Swaps in a minibinder against a YdhG-like protein

The target is a YdhG-like domain-containing protein from the Terrabacteria group: MAKKRPSRGACEILTPEHILTGHTPEVRELSETLRKLVKAEVPEAIEVAYPSWHGIGYHHPICGYFCAIFPVTDYVKLGFEYGILLPDPEGLLTGDGKQVRYVNIWQRAEIREKAIAGLIQGALSLPPERDAKLWMIKNK

The starting binder has 92 residues: SIEDAEVKLQAKALGMTVEEMEAVEKAQREWGQSDEDSESRVEEAFEKLGREFAEEVKSLSKEEQKEILELMKKNPFFPDAMIEGMEEVLAQ

Here is the predicted structure of the unmutated complex.
Amino acid sequence: MAKKRPSRGACEILTPEHILTGHTPEVRELSETLRKLVKAEVPEAIEVAYPSWHGIGYHHPICGYFCAIFPVTDYVKLGFEYGILLPDPEGLLTGDGKQVRYVNIWQRAEIREKAIAGLIQGALSLPPERDAKLWMIKNK
Amino acid sequence: SIEDAEVKLQAKALGMTVEEMEAVEKAQREWGQSDEDSESRVEEAFEKLGREFAEEVKSLSKEEQKEILELMKKNPFFPDAMIEGMEEVLAQ
């Protein structure tokens, strides 16, 4: 008997809607508002659903990964991987980690579009190289 | 766009066991769900996972170790905290 080639299982394509499905209408609406804001600010951004960290990540073709949306039980986090390096004149960023920072959003009025756009542009202005950003963190 | 299943398959190709991949996934979910006061604890958990995987990789040649690190840096399954934990061990 000739050995049968293993058949490929169907690859499941996961979407931002998959990340949002289990959340309240309020959290879904906040998340959708943030999704629109990121895409309006960075039209070239590539949006990727990440079930592994339960988030919706955003990649710039040149600068790479720059922010993500994390829906939680009763609010939404907008995360910046190198947020400690970002100018934050409105004081929106929170977090106690070494480099990651978040904007925490419980209601629509907290989505301050100009301030968040500034954080996004700050993230895109960082050097694209991982080692350069880590050096900046160490010498901050 | 890169699918989550593809990034996990690439992690498995680096020699991670299913148990190690599940531990990384658990830490990632905890990170996405954390509040302000617990984020550093999740970062420390990733650093520990990185050190543990590095102990397995340590027996390989320095060239192979470098290749593994470079592939991991390109894969969004592995946050910087985990890479830093690995580098801490492999630099010794």

The target site includes an aromatic patch around Y50 and W53, strands carrying P71, K77 and Y102, a loop from T94 to V100, and a helix with R130 and L134. The binder meets it mainly with helices 2, 3 and 5 and the adjoining loops. Below, residues belong to the binder unless labelled as the target's. Structures and binding changes alike are computer predictions, not lab measurements.

Step 1 is D80Y, on helix 5. D80 forms a salt bridge with target R130 and hydrogen bonds with target Y82 and Q99, but also lies near the negative charge of target E81. The swap is predicted to weaken binding. No reliable complex emerges, so the reason is a guess: tyrosine gives up the salt bridge and may be too bulky for this spot.

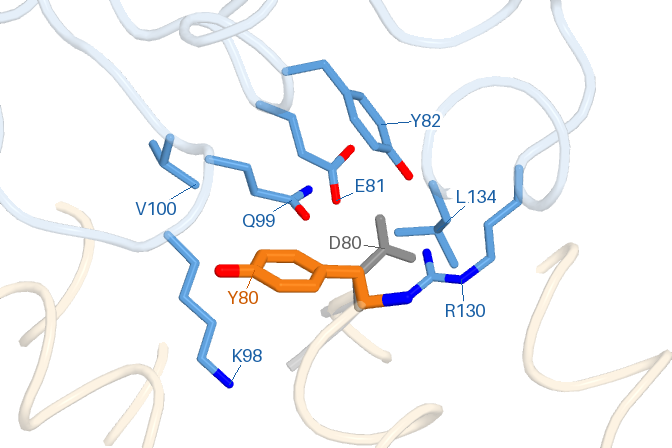
D80Y near target E81, Y82, Q99 and R130, with the old side chain gray, the new one orange and target residues blue. Here and below, any dashes link polar atoms that lie close in one sampled model; only those that persist from model to model count as bonds in the text.

Step 2 combines A13I, E25A and D35E. A13 has no lasting contact with the target, E25 grazes target S52, and D35 just reaches target Y75. Predicted binding is improved, and all three swaps carry forward. I13 and A25 add no contacts, while the longer E35 rests against target Y75 despite coming near the acidic target D74. Elsewhere, P76 gains packing on target Y65 and F77 on target W53, while D4 lets go of target P51 and S52. The added aromatic contact may help, but no single swap can take the credit.

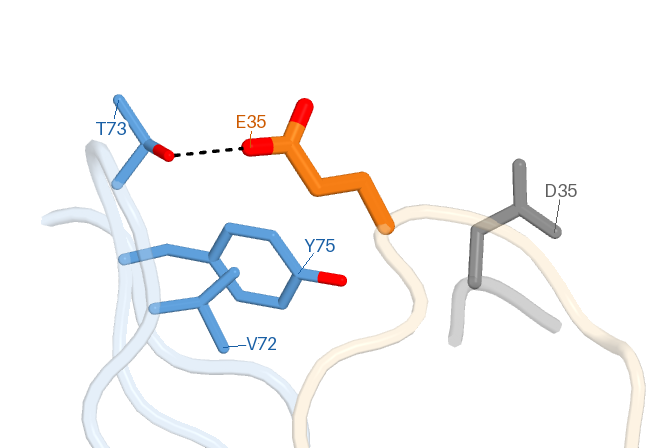
D35E beside target V72, T73 and Y75.

Step 3 makes S34I, E43V and P76I. The S34 backbone hydrogen-bonds to target Y75 and K77, E43 bonds to the backbone of target K98, and P76 nestles among target W53, H59 and Y65. Predicted binding is greatly reduced. The binder can no longer be placed with confidence, and with three separate contact points altered, any of them could be responsible.

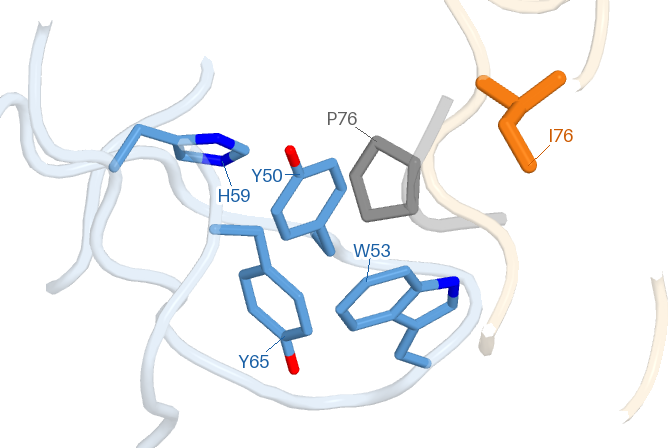
P76I laid onto the earlier design's pose, among target Y50, W53, H59 and Y65.

Step 4 brings in E6T, Q33F and K73F. E6 lies against target Y50, Q33 touches target H54 and hydrogen-bonds to the backbone of target P71, and K73 sits beside target R130. Together they are predicted to weaken binding sharply, and the pose is uncertain. Phenylalanine cannot make the Q33 hydrogen bond, which is one possible cause among several.

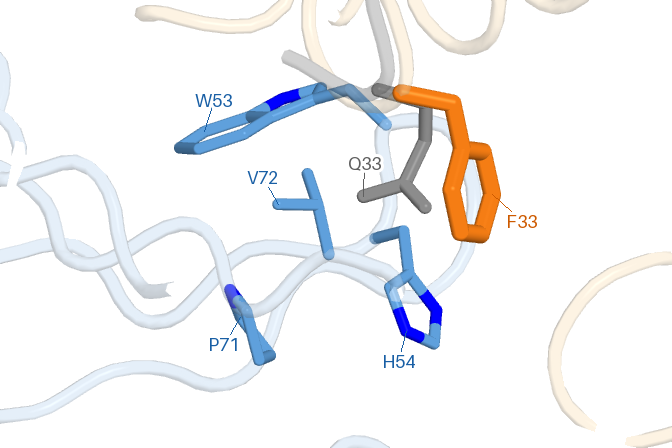
Q33F with target W53, H54, P71 and V72.

Step 5 is D80I alone. The aspartate still pairs with target R130, bonds to target Y82 and Q99, and sits close to target E81. This swap is predicted to strengthen binding greatly and joins the best design so far. I80 packs against target Q99 and L134, and its backbone hydrogen-bonds to that glutamine. It likely relieves the repulsion from target E81 while offering the leucine a nonpolar partner. Tyrosine also removes the charge, so size and shape appear to matter too.

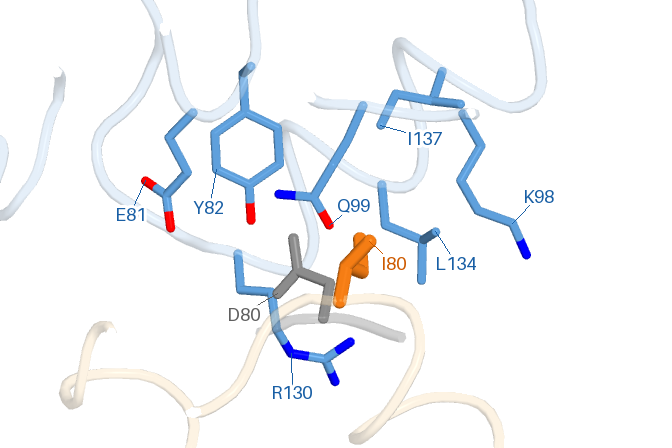
D80I among target E81, Y82, Q99, R130 and L134.

Step 6, K73D, reverses a charge on helix 4, where the lysine lies against target R130. Predicted binding is improved, and D73 is kept. The aspartate retains the contact and adds a salt bridge, suggesting that this arginine prefers an acidic neighbour to another positive one.

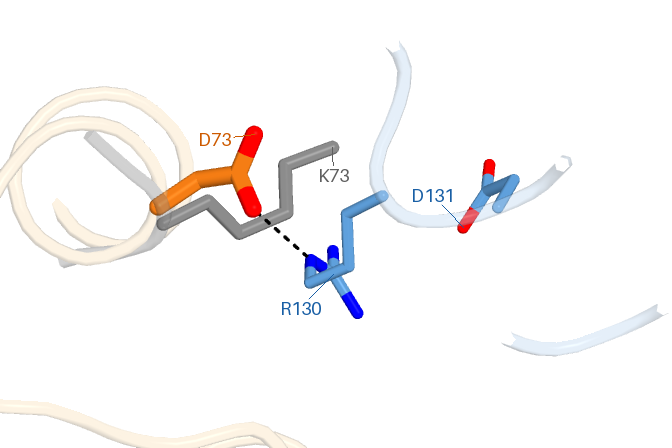
K73D next to target R130 and D131.

Step 7 pairs F77Y with I80D. F77 rests on target Y50 and W53, and I80 on target Y82, Q99 and L134. Predicted binding is much reduced, with no trustworthy pose to inspect. Undoing step 5 could be enough to account for this, so the effect of the added hydroxyl at position 77 stays unknown.

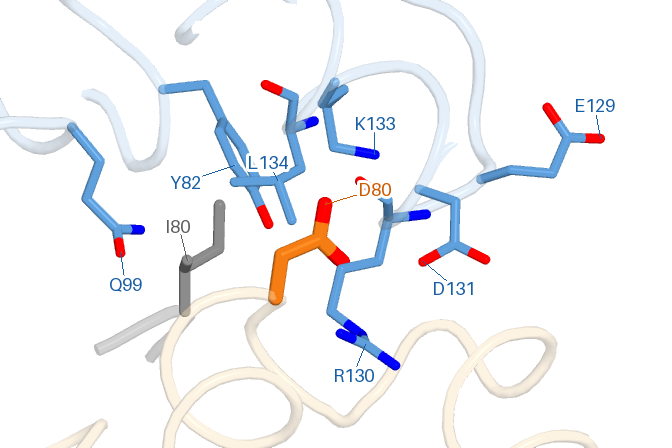
I80D laid onto the earlier design's pose, near target Y82, Q99, R130 and L134.

Step 8 makes G32M and P79H. The G32 backbone hydrogen-bonds to target K77, while P79 only brushes target E81 and Q99. The pair is predicted to weaken binding. The binder shifts, and both new side chains settle on target W53. W31 loses its backbone bond to target K77, and R29 its bond to target P51. There may be little room for a side chain at position 32, or the loop may need its proline.

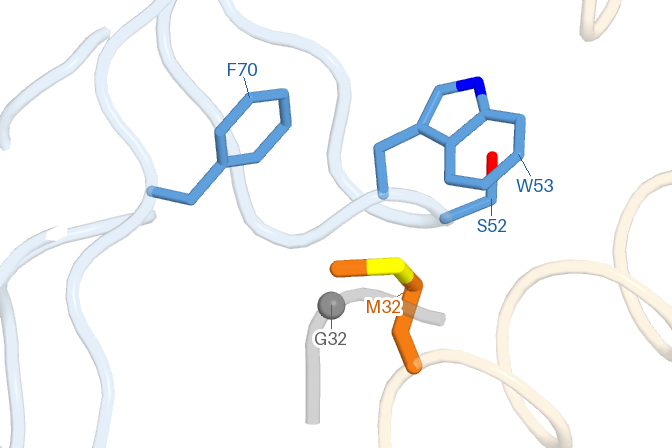
G32M near target S52, W53 and F70, with the old binder laid onto the new pose.

Step 9 is E39I, on helix 3. E39 touches target G95 and Y102 and hydrogen-bonds with target D96 through both backbone and side chain, although the two share a negative charge. Predicted binding falls steeply, and the complex is poorly defined. Isoleucine cannot supply the side-chain bond, which probably matters more here than the repulsion does.

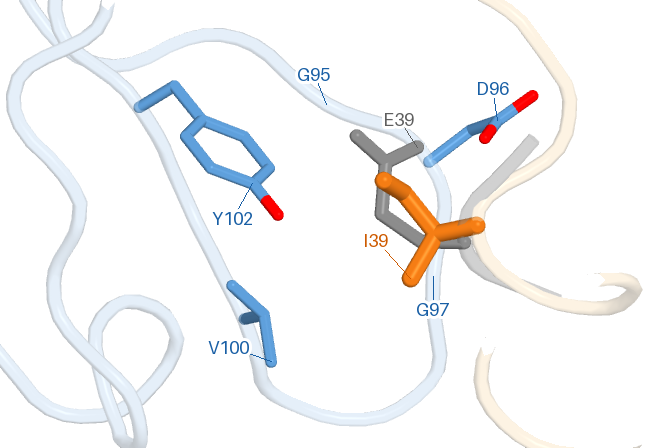
E39I beside target G95, D96 and Y102.

Step 10 tests I80D by itself, replacing the isoleucine that sits against target Y82, Q99 and L134. It is predicted to weaken binding substantially. D80 hydrogen-bonds to target Y82 and, through its backbone, to target E81, but it loses target L134 and puts two acids close together. This mirrors step 5 and suggests that the polar contacts do not repay those costs.

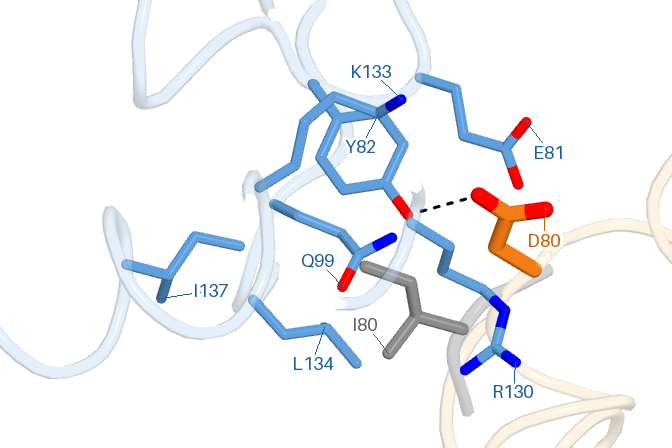
I80D with target E81, Y82, Q99, R130 and L134.

Step 11 combines E43K, D73N and E84D. E43 bonds to the backbone of target K98 and Q99, while D73 and E84 form salt bridges with target R130 and K98, respectively. Predicted binding is greatly reduced, and no dependable pose results. Each swap could hurt, since acids facing positive target residues are reversed, neutralized or shortened.

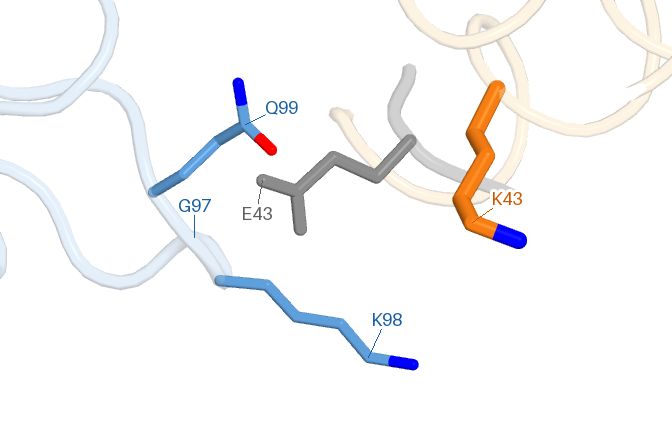
E43K against target G97, K98 and Q99.

Step 12 is A25V, on helix 2, where the alanine makes glancing contact with target S52 and W53. Predicted binding is essentially unchanged, and A25 stays. Valine sits more fully against target S52, while I80 loses its backbone bond to target Q99. The position seems peripheral enough to accept either small side chain.

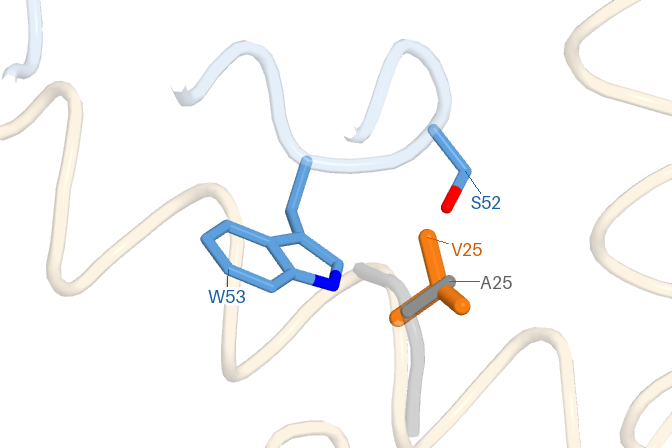
A25V beside target S52 and W53.

Step 13 makes I2L, S38T and I80D. I2 touches target L14 and P51, S38 skims target D96, and I80 lies on target Y82, Q99 and L134. The set is predicted to weaken binding sharply. L2 extends its reach to target I13 and H18, T38 adds nothing, and D80 again sits by target E81. The resemblance to step 10 points to the aspartate as the likely cause.

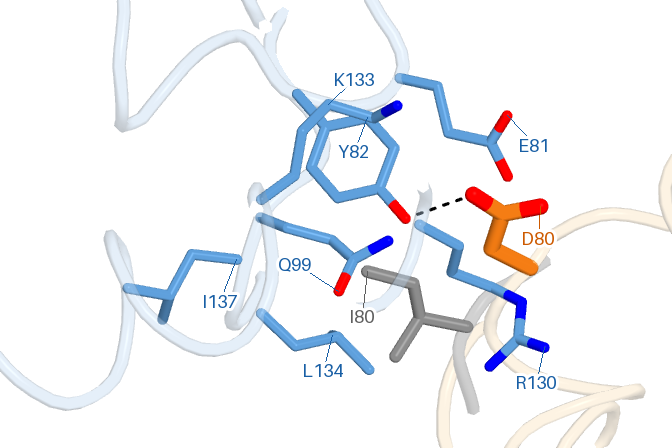
I80D among target E81, Y82, R130 and L134.

Step 14 is Q33M. The glutamine leans on target H54 and hydrogen-bonds to the backbone of target P71. Predicted binding is much reduced. Methionine keeps the histidine contact but not the bond, and E6 comes away from target Y50 and P51. Because the two side chains are similar in size, the missing amide is the likeliest explanation.

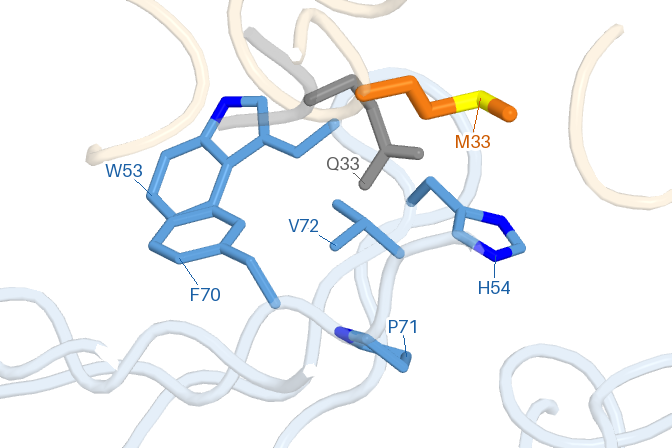
Q33M near target H54, F70, P71 and V72.

Step 15, I83E, changes a helix 5 residue that lies against target R130. The swap is predicted to weaken binding severely, leaving no credible pose. An acid might seem a natural partner for arginine, but D73 and the nearby E87 already offer that charge. Position 83 may instead need to provide nonpolar surface.

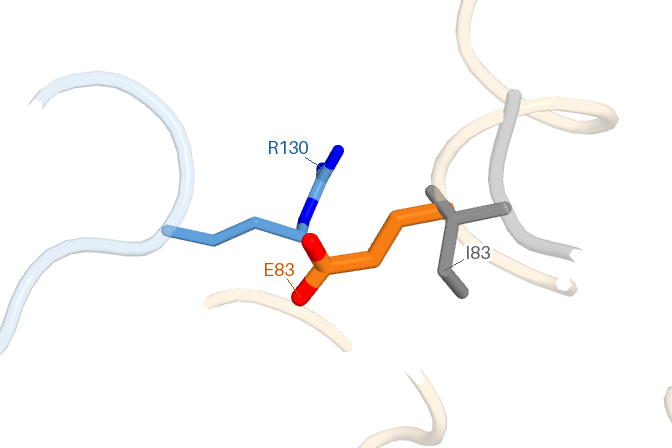
I83E laid onto the earlier design's pose, beside target R130.

Step 16 brings in Q28D, D37V and F77Y. Q28 contacts target W53, D37 target D96, and F77 target Y50 and W53. Predicted binding drops a long way, and the placement is too uncertain for contacts to explain why. As in step 7, F77Y comes with other changes, so it cannot be singled out.

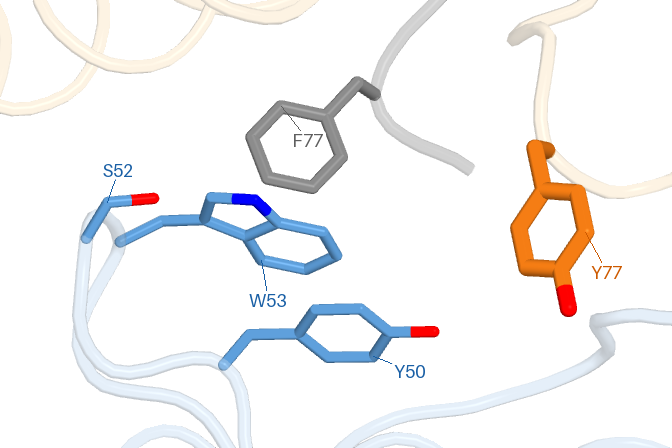
F77Y laid onto the earlier design's pose, with target Y50, S52 and W53.

Step 17 is D73R, replacing the aspartate that pairs with target R130. Predicted binding is reduced. R73 hardly reaches the target arginine, the salt bridge is gone, and S40 no longer packs against target D96. This agrees with step 6: an acid appears to suit this position better than either lysine or arginine.

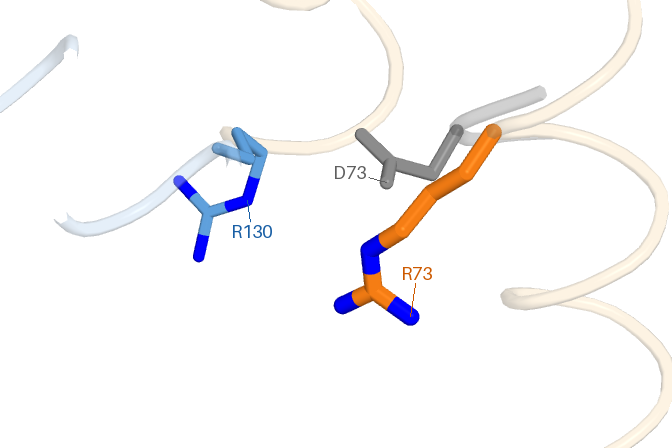
D73R next to target R130.

Step 18 pairs E36P with I80D. E36, in the loop after helix 2, has no persistent target contact in the best design so far, while I80 rests on target Y82, Q99 and L134. The pair is predicted to strengthen binding, and both swaps are kept. P36 packs against target Y75, N104 and W106, and D80 forms a salt bridge with target R130. This variant differs from that of step 10 only by the proline, so the gain traces to E36P. Its ring probably suits the aromatic surface and may also stiffen the loop. P36 with I80 is untested.

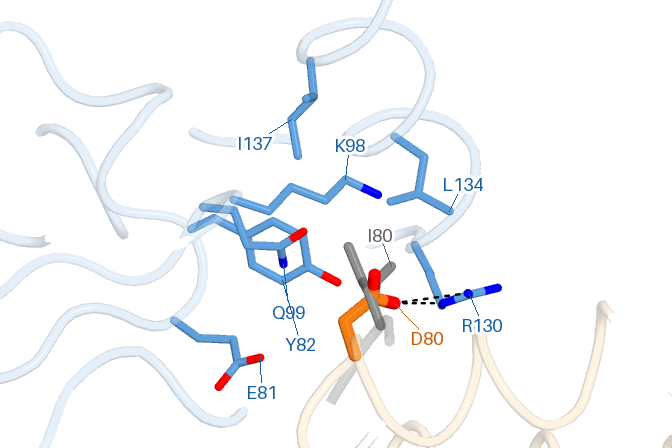
I80D near target E81, Y82, Q99 and R130.

Step 19 is Q33W. The glutamine now touches target V72 and still bonds to the backbone of target P71. Predicted binding is greatly reduced. Tryptophan lies against target W53 and F70, but the glutamine's hydrogen bond is lost, as is the one from the W31 backbone to target K77. As with methionine, nonpolar contact seems a poor substitute for the amide.

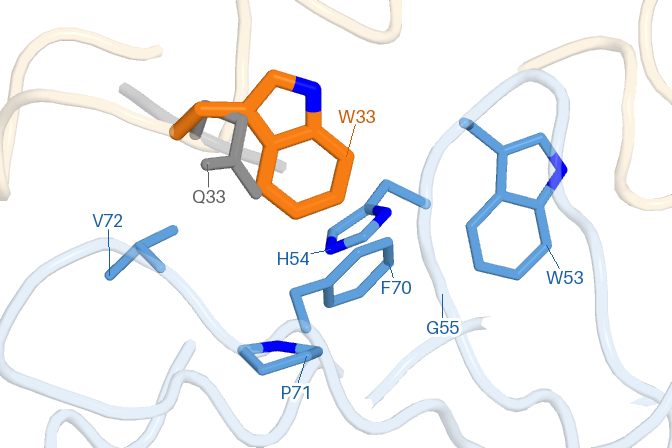
Q33W among target W53, F70, P71 and V72.

The best design overall comes from step 18, with predicted binding far stronger than at the start. It carries A13I, E25A, D35E, E36P and K73D, with position 80 back to aspartate.

Its sequence is: SIEDAEVKLQAKILGMTVEEMEAVAKAQREWGQSEPDSESRVEEAFEKLGREFAEEVKSLSKEEQKEILELMDKNPFFPDAMIEGMEEVLAQ

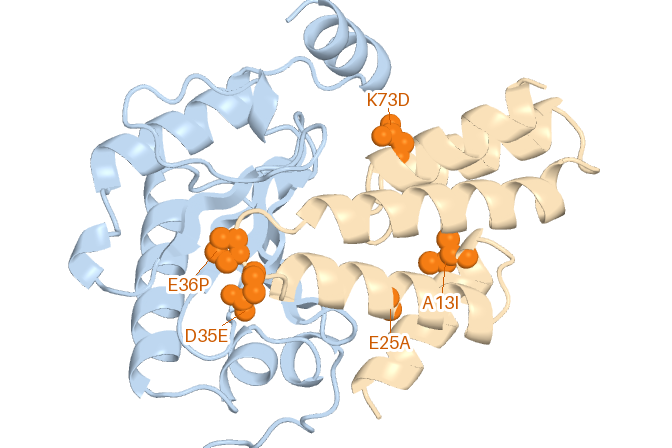
The final complex, with the target pale blue, the binder pale orange and side chains that differ from the start as orange spheres.

Against this target, the predictions favor rings over the aromatic surfaces. The clearest case is proline at 36, on target Y75 and W106. P76 and F77 cover target Y50 and W53, and W31 covers target V100 and Y102, though none of these three is tested alone. The predictions also favor side chains that hydrogen-bond to the target backbone: glutamine at 33, glutamate at 39 and, less certainly, glutamate at 43.

Around target R130, they favor an acid at 73 and isoleucine at 83. At 80, isoleucine beats aspartate in direct comparisons, although aspartate is tolerated alongside P36. They argue against hydrophobic replacements at 33 and 39, a positive charge at 73, tyrosine at 80 and glutamate at 83, and they suggest leaving undisturbed the backbone from 31 to 34 that holds target K77.